# Fitting a minibinder to a MerR family regulator

The binder covered a largely helical surface of a MerR family transcriptional regulator from Lachnospiraceae, where aromatic and aliphatic side chains lay among charged ones.

Target sequence: MGKKELTDEYVAMIAGVAAEKAVEAYRKMEDTERKKRERTESKPAKTKKLLTAYRRMKTDVADTEELTEAEKREFRWRFIEDLMGSAGNNCDRTEKDIEKYETKRKQNLFYVQIIDRAMKLYKQECESSPYEEDVRRYREVHAMYIADEPKTVQQISELENVSDKTVYNDFRIACAAISVYLLGA

Starting binder, 89 residues: MLEELEKILKEDLKEIFSKRFKYNPELAEEVAKMYLEDIVEAIKEKNYKILAYLFIALVEDSKASKELIEKFAKHLGEYIKEEIKKELS

Co-folded model of the target and the binder:
Amino acid sequence: MGKKELTDEYVAMIAGVAAEKAVEAYRKMEDTERKKRERTESKPAKTKKLLTAYRRMKTDVADTEELTEAEKREFRWRFIEDLMGSAGNNCDRTEKDIEKYETKRKQNLFYVQIIDRAMKLYKQECESSPYEEDVRRYREVHAMYIADEPKTVQQISELENVSDKTVYNDFRIACAAISVYLLGA
Amino acid sequence: MLEELEKILKEDLKEIFSKRFKYNPELAEEVAKMYLEDIVEAIKEKNYKILAYLFIALVEDSKASKELIEKFAKHLGEYIKEEIKKELS
């Protein structure tokens, strides 16, 4: 506990040193994190997985009690670690009997709330954009992952009058944008 | 003290996200507030692993200049150094 906290303190001190040392620390941190991420799933890819599960999670949470502030903070830290982590906190993701029965539904409620907020902000971004393809991307993601009746890629490509390839590329771009809104609580 | 840092970091974060959200300055401010809320809570809990993750995400999500990132890092780091000194004394 104490030695791990001192290691974390060192990282924080590197981030805060004078300009010269901050540049060195930033380069070192960026290079290290780049290598880690090259071996792990990207943040946009993890975002896509989260969106893929949205409907199932929303169905599962219909009767779930409101989250306490302590539960929200705990799920928030775990979520950030999962989203940003290179190794993926697998020990935190290992199934415990209690997690299977009680905590999973609350975690799903937390994820649904995070996705709902992120989609609201993404919609605002797209609607304020001068580029028509941004609103198209919002409509496509909403149709694919959020709307009560899901649409196939083919149905979306027909509705938006674009190729299937464009729809898949739109999803990639949208997931990267949506991932920005997952980190603010 | 922490409240003063919060005001400073809020302005830093708004600058940092201004390029990313140039067509919607209100959204830049909202995203900055969202990041700030996580940062402040991580500081209160001394969760430096989360702070490091938030810093990495900030660099990735904002595409801000190195100068803006260094300014933010300096403000946050000076506060963290002072907090560590208090704990060791």
């Amino acid at each position: 506990m104490g030695k791990k906290e001192l290691t974390d303190e060192y990282v924080a001190m590197i981030a805060g040193v004078a300009a010269e040392k901050a540049v060195e620390a930033y380069r070192k941190m960026e290079d290290t994190e780049r290598k880690k991420r090259e071996r792990t799933e990207s943040k946009p890819a993890k975002t896509k997985k989260l969106l893929t599960a949205y409907r199932r999670m929303k169905t599962d949470v219909a009767d779930t009690e409101e989250l306490t502030e302590a539960e929200k903070r705990e799920f928030r830290w775990r979520f950030i670690e999962d989203l940003m982590g290179s190794a993926g906190n697998n020990c935190d993701r290992t199934e415990k009997d209690i997690e299977k029965y009680e905590t999973k539904r609350k975690q799903n409620l937390f994820y649904v709330q995070i996705i709902d907020r992120a989609m609201k902000l993404y919609k605002q971004e797209c609607e304020s954009s001068p580029y028509e393809e941004d609103v198209r991307r919002y409509r496509e993601v909403h149709a694919m992952y959020i709307a009560d009746e899901p649409k196939t890629v083919q149905q979306i490509s027909e509705l938006e009058n674009v190729s299937d390839k464009t729809v898949y590329n739109d999803f990639r771009i949208a997931c990267a944008a949506i991932s920005v809104y997952l980190l603010g609580a | 003290m922490l409240e003063e840092l919060e005001k400073i970091l809020k302005e830093d974060l708004k600058e940092i996200f201004s390029k990313r959200f140039k067509y919607n300055p209100e959204l830049a401010e909202e995203v900055a507030k969202m990041y700030l809320e996580d940062i402040v809570e991580a500081i209160k809990e001394k969760n430096y692993k989360i702070l490091a993750y938030l810093f990495i995400a900030l660099v990735e999500d904002s595409k801000a200049s190195k100068e803006l990132i260094e300014k933010f890092a300096k403000h946050l780091g000076e506060y963290i150094k002072e907090e560590i000194k208090k704990e060791l004394s």

All structures and effects described here came from computation, not from experiment. Each round applied several swaps to the current lead, the best design up to that point. Swaps always refer to binder residues.

## Helix 3 and the target's Lys43 and Met84

In round 1, p.Val31Ile + p.Asp61Asn + p.Ile84Leu roughly matched the starting design in predicted binding. On binder helix 3, Asn61 replaced a salt bridge to target Lys43 with a hydrogen bond. Ile31 kept valine's contact with target Tyr181, and Leu84 reached target Val11 and Ile14. The swaps were not kept.

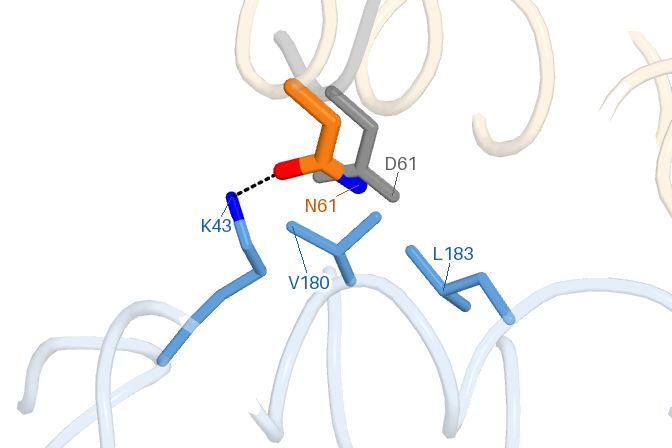
The p.Asp61Asn swap, with the old side chain gray, the new one orange, and target Lys43, Val180 and Leu183 blue. In every panel, a dashed line is a polar contact in that particular model; the text follows the consensus of the predictions, so the two can differ.

If round 2's p.Glu30Tyr + p.Tyr53Phe + p.Ala73Pro were adopted, predicted binding would weaken. Phe53 retained tyrosine's contacts and added target Met29 and Ile80, while Tyr30 stayed against target Leu121. Pro73 met target Val23, but proline lacks a backbone amide hydrogen and may have disturbed helix 4.

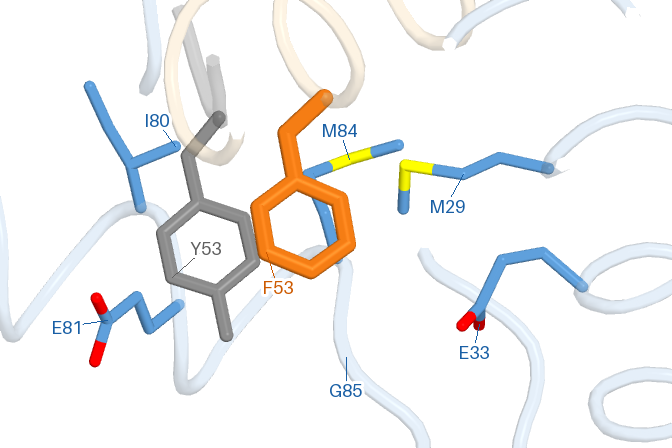
The p.Tyr53Phe swap beside target Met29, Ile80, Glu81 and Met84.

## Helix 2 and neighbouring contacts

The short version for round 3's p.Asp38Asn + p.Phe55Ile + p.Ile84Phe: better predicted binding. On helix 2, Asp38 had formed a salt bridge with target Arg76. Asn38 hydrogen-bonded to both that arginine and the backbone of target Leu183, plausibly because an amide can donate as well as accept. Phe84 gained target Val11 and Ala15, so the credit could not be assigned, though Ile55 had no lasting contact. This design became the current lead.

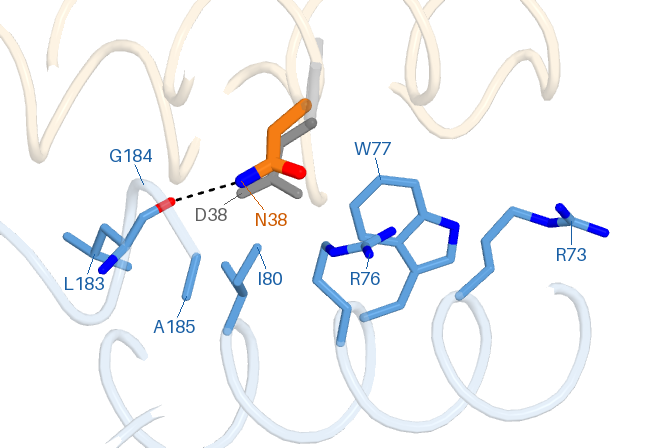
The p.Asp38Asn swap beside target Arg76, Trp77, Leu183 and Gly184.

In round 4, p.Leu27Phe + p.Ile50Phe + p.Lys66Glu fell far behind the current lead in predicted binding. Phe27 added target Tyr181, Phe50 lost target Glu81, and Glu66 paired with target Arg27. Binder Arg20 and Asn38 both lost polar contacts, suggesting that the larger rings unsettled the surrounding fit.

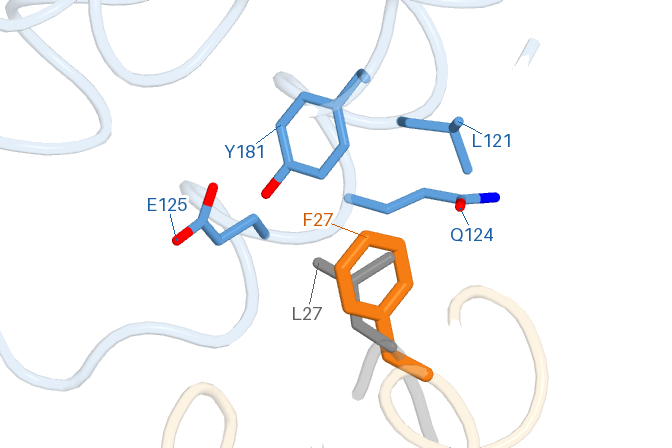
The p.Leu27Phe swap beside target Leu121, Gln124, Glu125 and Tyr181.

If round 5's p.Glu45Arg + p.Asp61Met + p.Gly77Glu went ahead, the current lead would be expected to remain the better binder. Reversing the charge at position 45 traded a salt bridge with target Arg73 and a hydrogen bond to Trp77 for a bridge to Glu74. Met61 spread over more target surface but could not pair with its Lys43, and Glu77 only grazed target Val17.

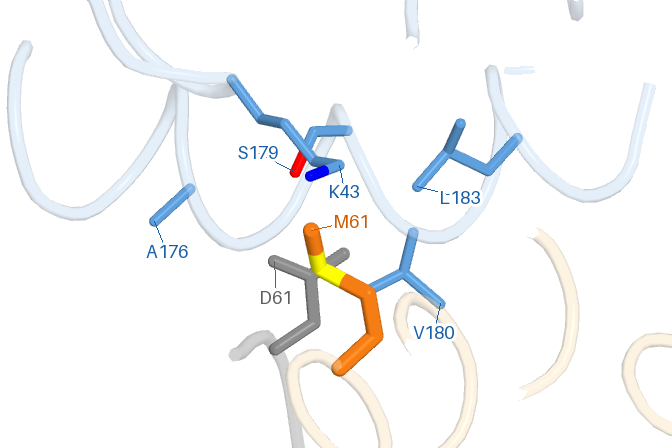
The p.Asp61Met swap beside target Lys43, Ser179, Val180 and Leu183.

## The loop after helix 1, and helix 4

The short version for round 6's p.Phe21Tyr + p.Ile80Arg: stronger computed binding. In the loop, Tyr21 lay against target Glu125 and Tyr181 just as phenylalanine had, while Arg80 largely withdrew from target Ala15 and Ala19. These contacts did not explain the gain, although binder Asn38 acquired a hydrogen bond to the backbone of target Gly184. Both swaps were carried forward.

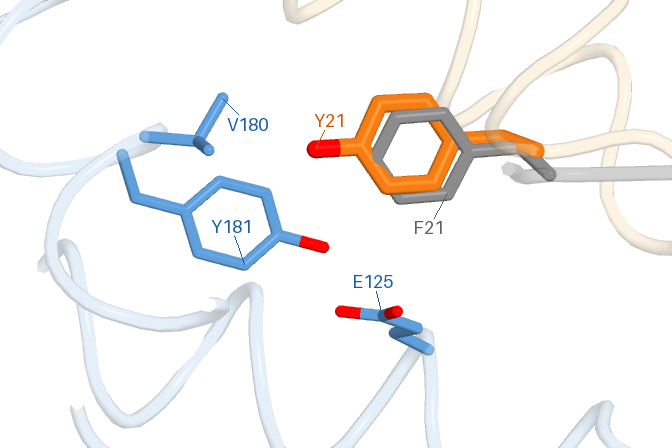
The p.Phe21Tyr swap beside target Glu125, Val180 and Tyr181.

In round 7, p.Tyr21Phe + p.Ala73Leu was predicted to underperform the current lead. Position 21 again kept its partners. On helix 4, Ala73 had sat against target Glu20 and Val23, with a backbone hydrogen bond to the former; Leu73 met target Tyr10 instead as the binder shifted. Either its added bulk or the lost tyrosine hydroxyl could have mattered.

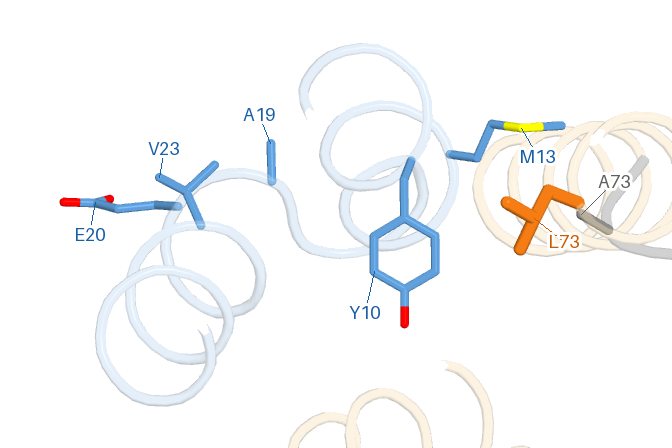
The p.Ala73Leu swap with target Tyr10, Glu20 and Val23.

## Helices 2 and 3 along the target's C-terminal helix

If round 8's p.Leu27Tyr + p.Glu30Asp + p.Asn38Glu were adopted, modelled binding would be far weaker. Glu38 restored a salt bridge to target Arg76 but lost the bonds to the target backbone, probably because a carboxylate cannot donate hydrogen bonds. Tyr27 lost target Glu125, the shorter Asp30 left target Leu121, and the binder's loop residue Tyr21 came away from its partners.

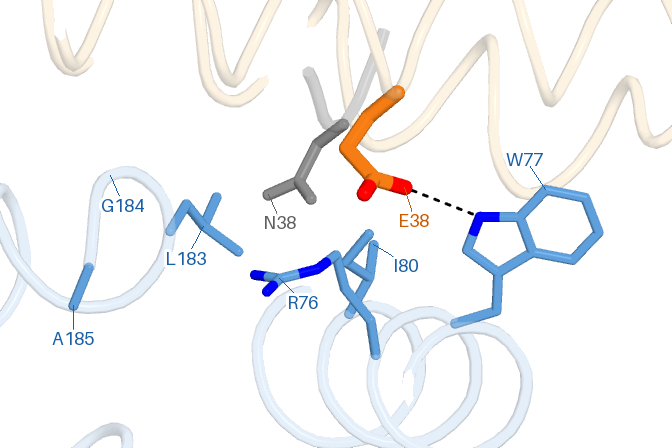
The p.Asn38Glu swap beside target Arg76, Trp77, Leu183 and Gly184.

The short version for round 9's p.Asp61Ser + p.Glu83Tyr + p.Phe84Ile: improved predicted binding. Ser61 stayed against target Val180 without aspartate's salt bridge to target Lys43, so that bridge appeared dispensable. Binder positions 83 and 84 had no persistent contact before or after. The binder repositioned, bringing its Tyr48 onto target Lys21, but the contacts offered no clear cause. This became the current lead.

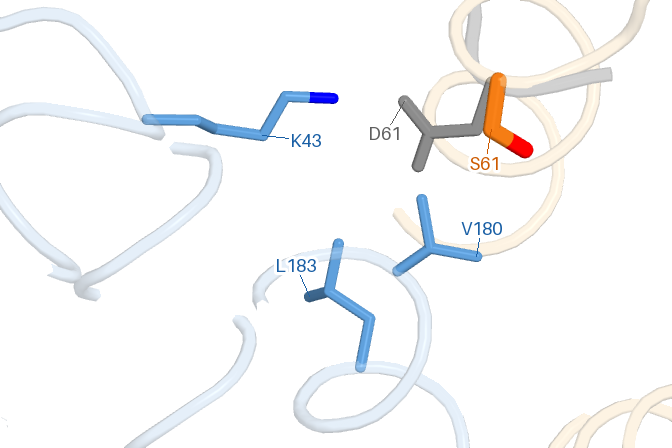
The p.Asp61Ser swap beside target Lys43, Val180 and Leu183.

In round 10, p.Ile50Gly + p.Ile56Leu + p.Ala57Phe trailed the current lead in computed binding. Gly50 gave up nearly all of isoleucine's packing against target Trp77, Ile80 and Glu81, and Leu56 lost target Tyr26. Phe57 reached well beyond alanine's partner, target Met84, to Val180 and Leu183 among others. The ring may have crowded that site, or simply failed to offset the losses.

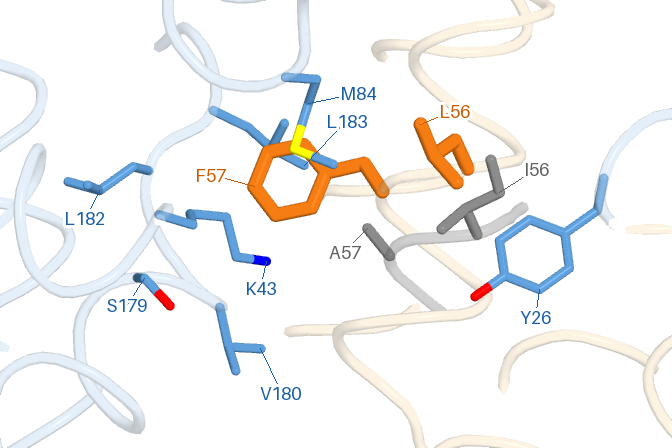
The p.Ile56Leu + p.Ala57Phe swaps beside target Tyr26, Met84, Val180 and Leu183.

If round 11's p.Arg20Tyr + p.Leu27Tyr + p.Val59Tyr went ahead, the current lead would be predicted to bind far better than the variant. Tyr27 hydrogen-bonded to target Gln124 but abandoned leucine's contacts with target Glu125 and Tyr181, perhaps because a long, flat ring fitted poorly there. Tyr20 settled against target Val180, and Tyr59 found no stable partner.

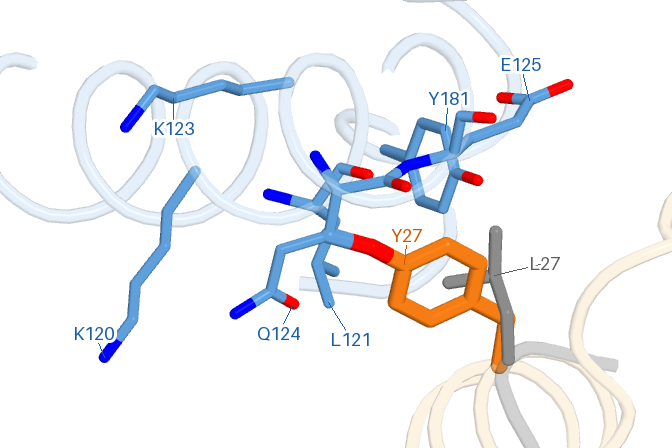
The p.Leu27Tyr swap beside target Leu121, Gln124, Glu125 and Tyr181.

## Helix 3 and the surface around target Ile80

The short version for round 12's p.Glu45Asp + p.Ile50Met + p.Glu70Met: weaker predicted binding. The shorter Asp45 kept the salt bridge to target Arg73 but lost the hydrogen bond to target Trp77. Met50 preserved isoleucine's partners, though its flexible chain may have been costlier to hold still. Position 70 moved from target Met13 to Val23.

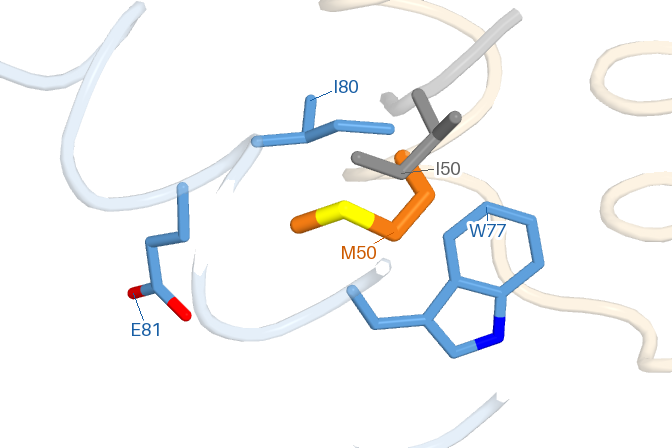
The p.Ile50Met swap beside target Trp77, Ile80 and Glu81.

In round 13, p.Tyr53Arg + p.Glu60Ser underperformed the current lead in the predictions. Tyr53 had covered target Met29, Glu81, Met84 and Gly85, of which Arg53 kept only Met84; a charged group perhaps suited this methionine-lined patch poorly. Ser60 also reduced a salt bridge with target Lys43 to a hydrogen bond.

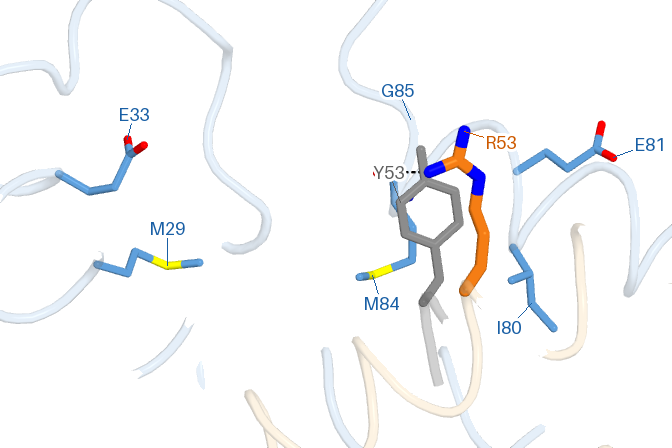
The p.Tyr53Arg swap beside target Met29, Glu81, Met84 and Gly85.

If round 14's p.Arg20Met + p.Glu30Met + p.Tyr48Val were adopted, binding would be expected to weaken. Tyr48 had rested on target Lys21 and Ala22, whereas Val48 met target Ile14 and Val17 in a shifted complex. Met20 touched target Val180, but Met30 only brushed target Leu121, a loosening that may have contributed.

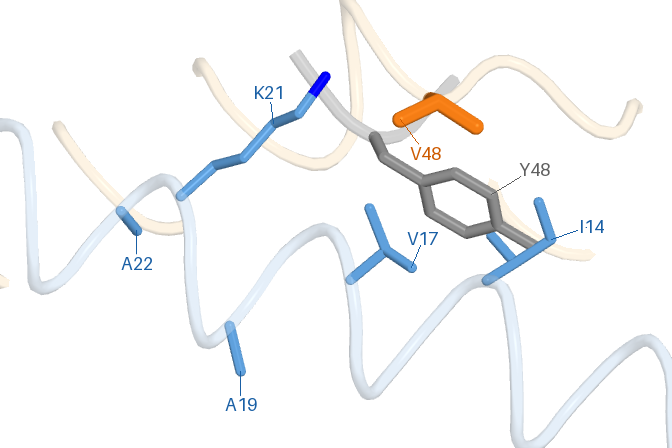
The p.Tyr48Val swap with target Ile14, Val17, Lys21 and Ala22.

The short version for round 15's p.Leu36Lys + p.Tyr48Ser + p.Tyr53Leu: about the same predicted binding. Position 36 remained off the interface, and Ser48 lost tyrosine's contacts, suggesting that they were not essential. Leu53 lay against target Ile80, Glu81, Met84 and Ser86, so an aliphatic side chain apparently could serve there. The current lead stayed.

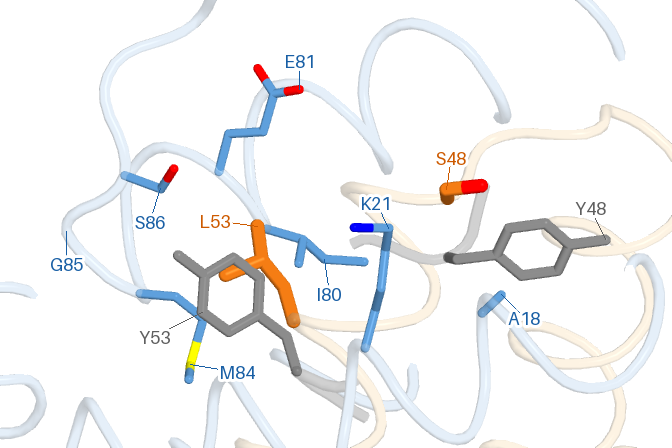
The p.Tyr48Ser + p.Tyr53Leu swaps with target Lys21, Ile80, Glu81 and Met84.

## The whole interface

The overall best was the round 9 design, predicted to bind far better than the start, with a confidently modelled interface. It carried p.Phe21Tyr + p.Asp38Asn + p.Phe55Ile + p.Asp61Ser + p.Ile80Arg + p.Glu83Tyr, position 84 having returned to isoleucine.

Final binder: MLEELEKILKEDLKEIFSKRYKYNPELAEEVAKMYLENIVEAIKEKNYKILAYLIIALVESSKASKELIEKFAKHLGEYRKEYIKKELS

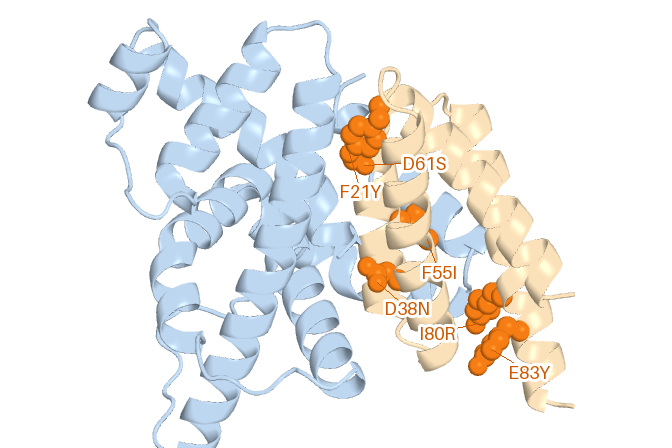
The final complex, with the target pale blue, the binder pale orange, and side chains that differ from the start as orange spheres.

Because swaps always came in groups, preferences at single positions remained inferences. The predictions favored a nonpolar framework: binder Leu27 against target Leu121 and Tyr181, Ile50 against target Trp77 and Ile80, and tyrosine or possibly leucine at 53 over target Met84. Around it they favored binder Tyr21 in the loop, Asn38 bonding to the target backbone, a small serine at 61, and glutamates at 45 and 60 facing target Arg73 and Lys43.

The clearest thing to avoid was an aromatic ring at binder position 27, present in every large predicted loss. The predictions also went against designs that replaced binder Glu30 or Ile50, put a charge at 53, returned an acid to 38, or enlarged the alanines at 57 and 73.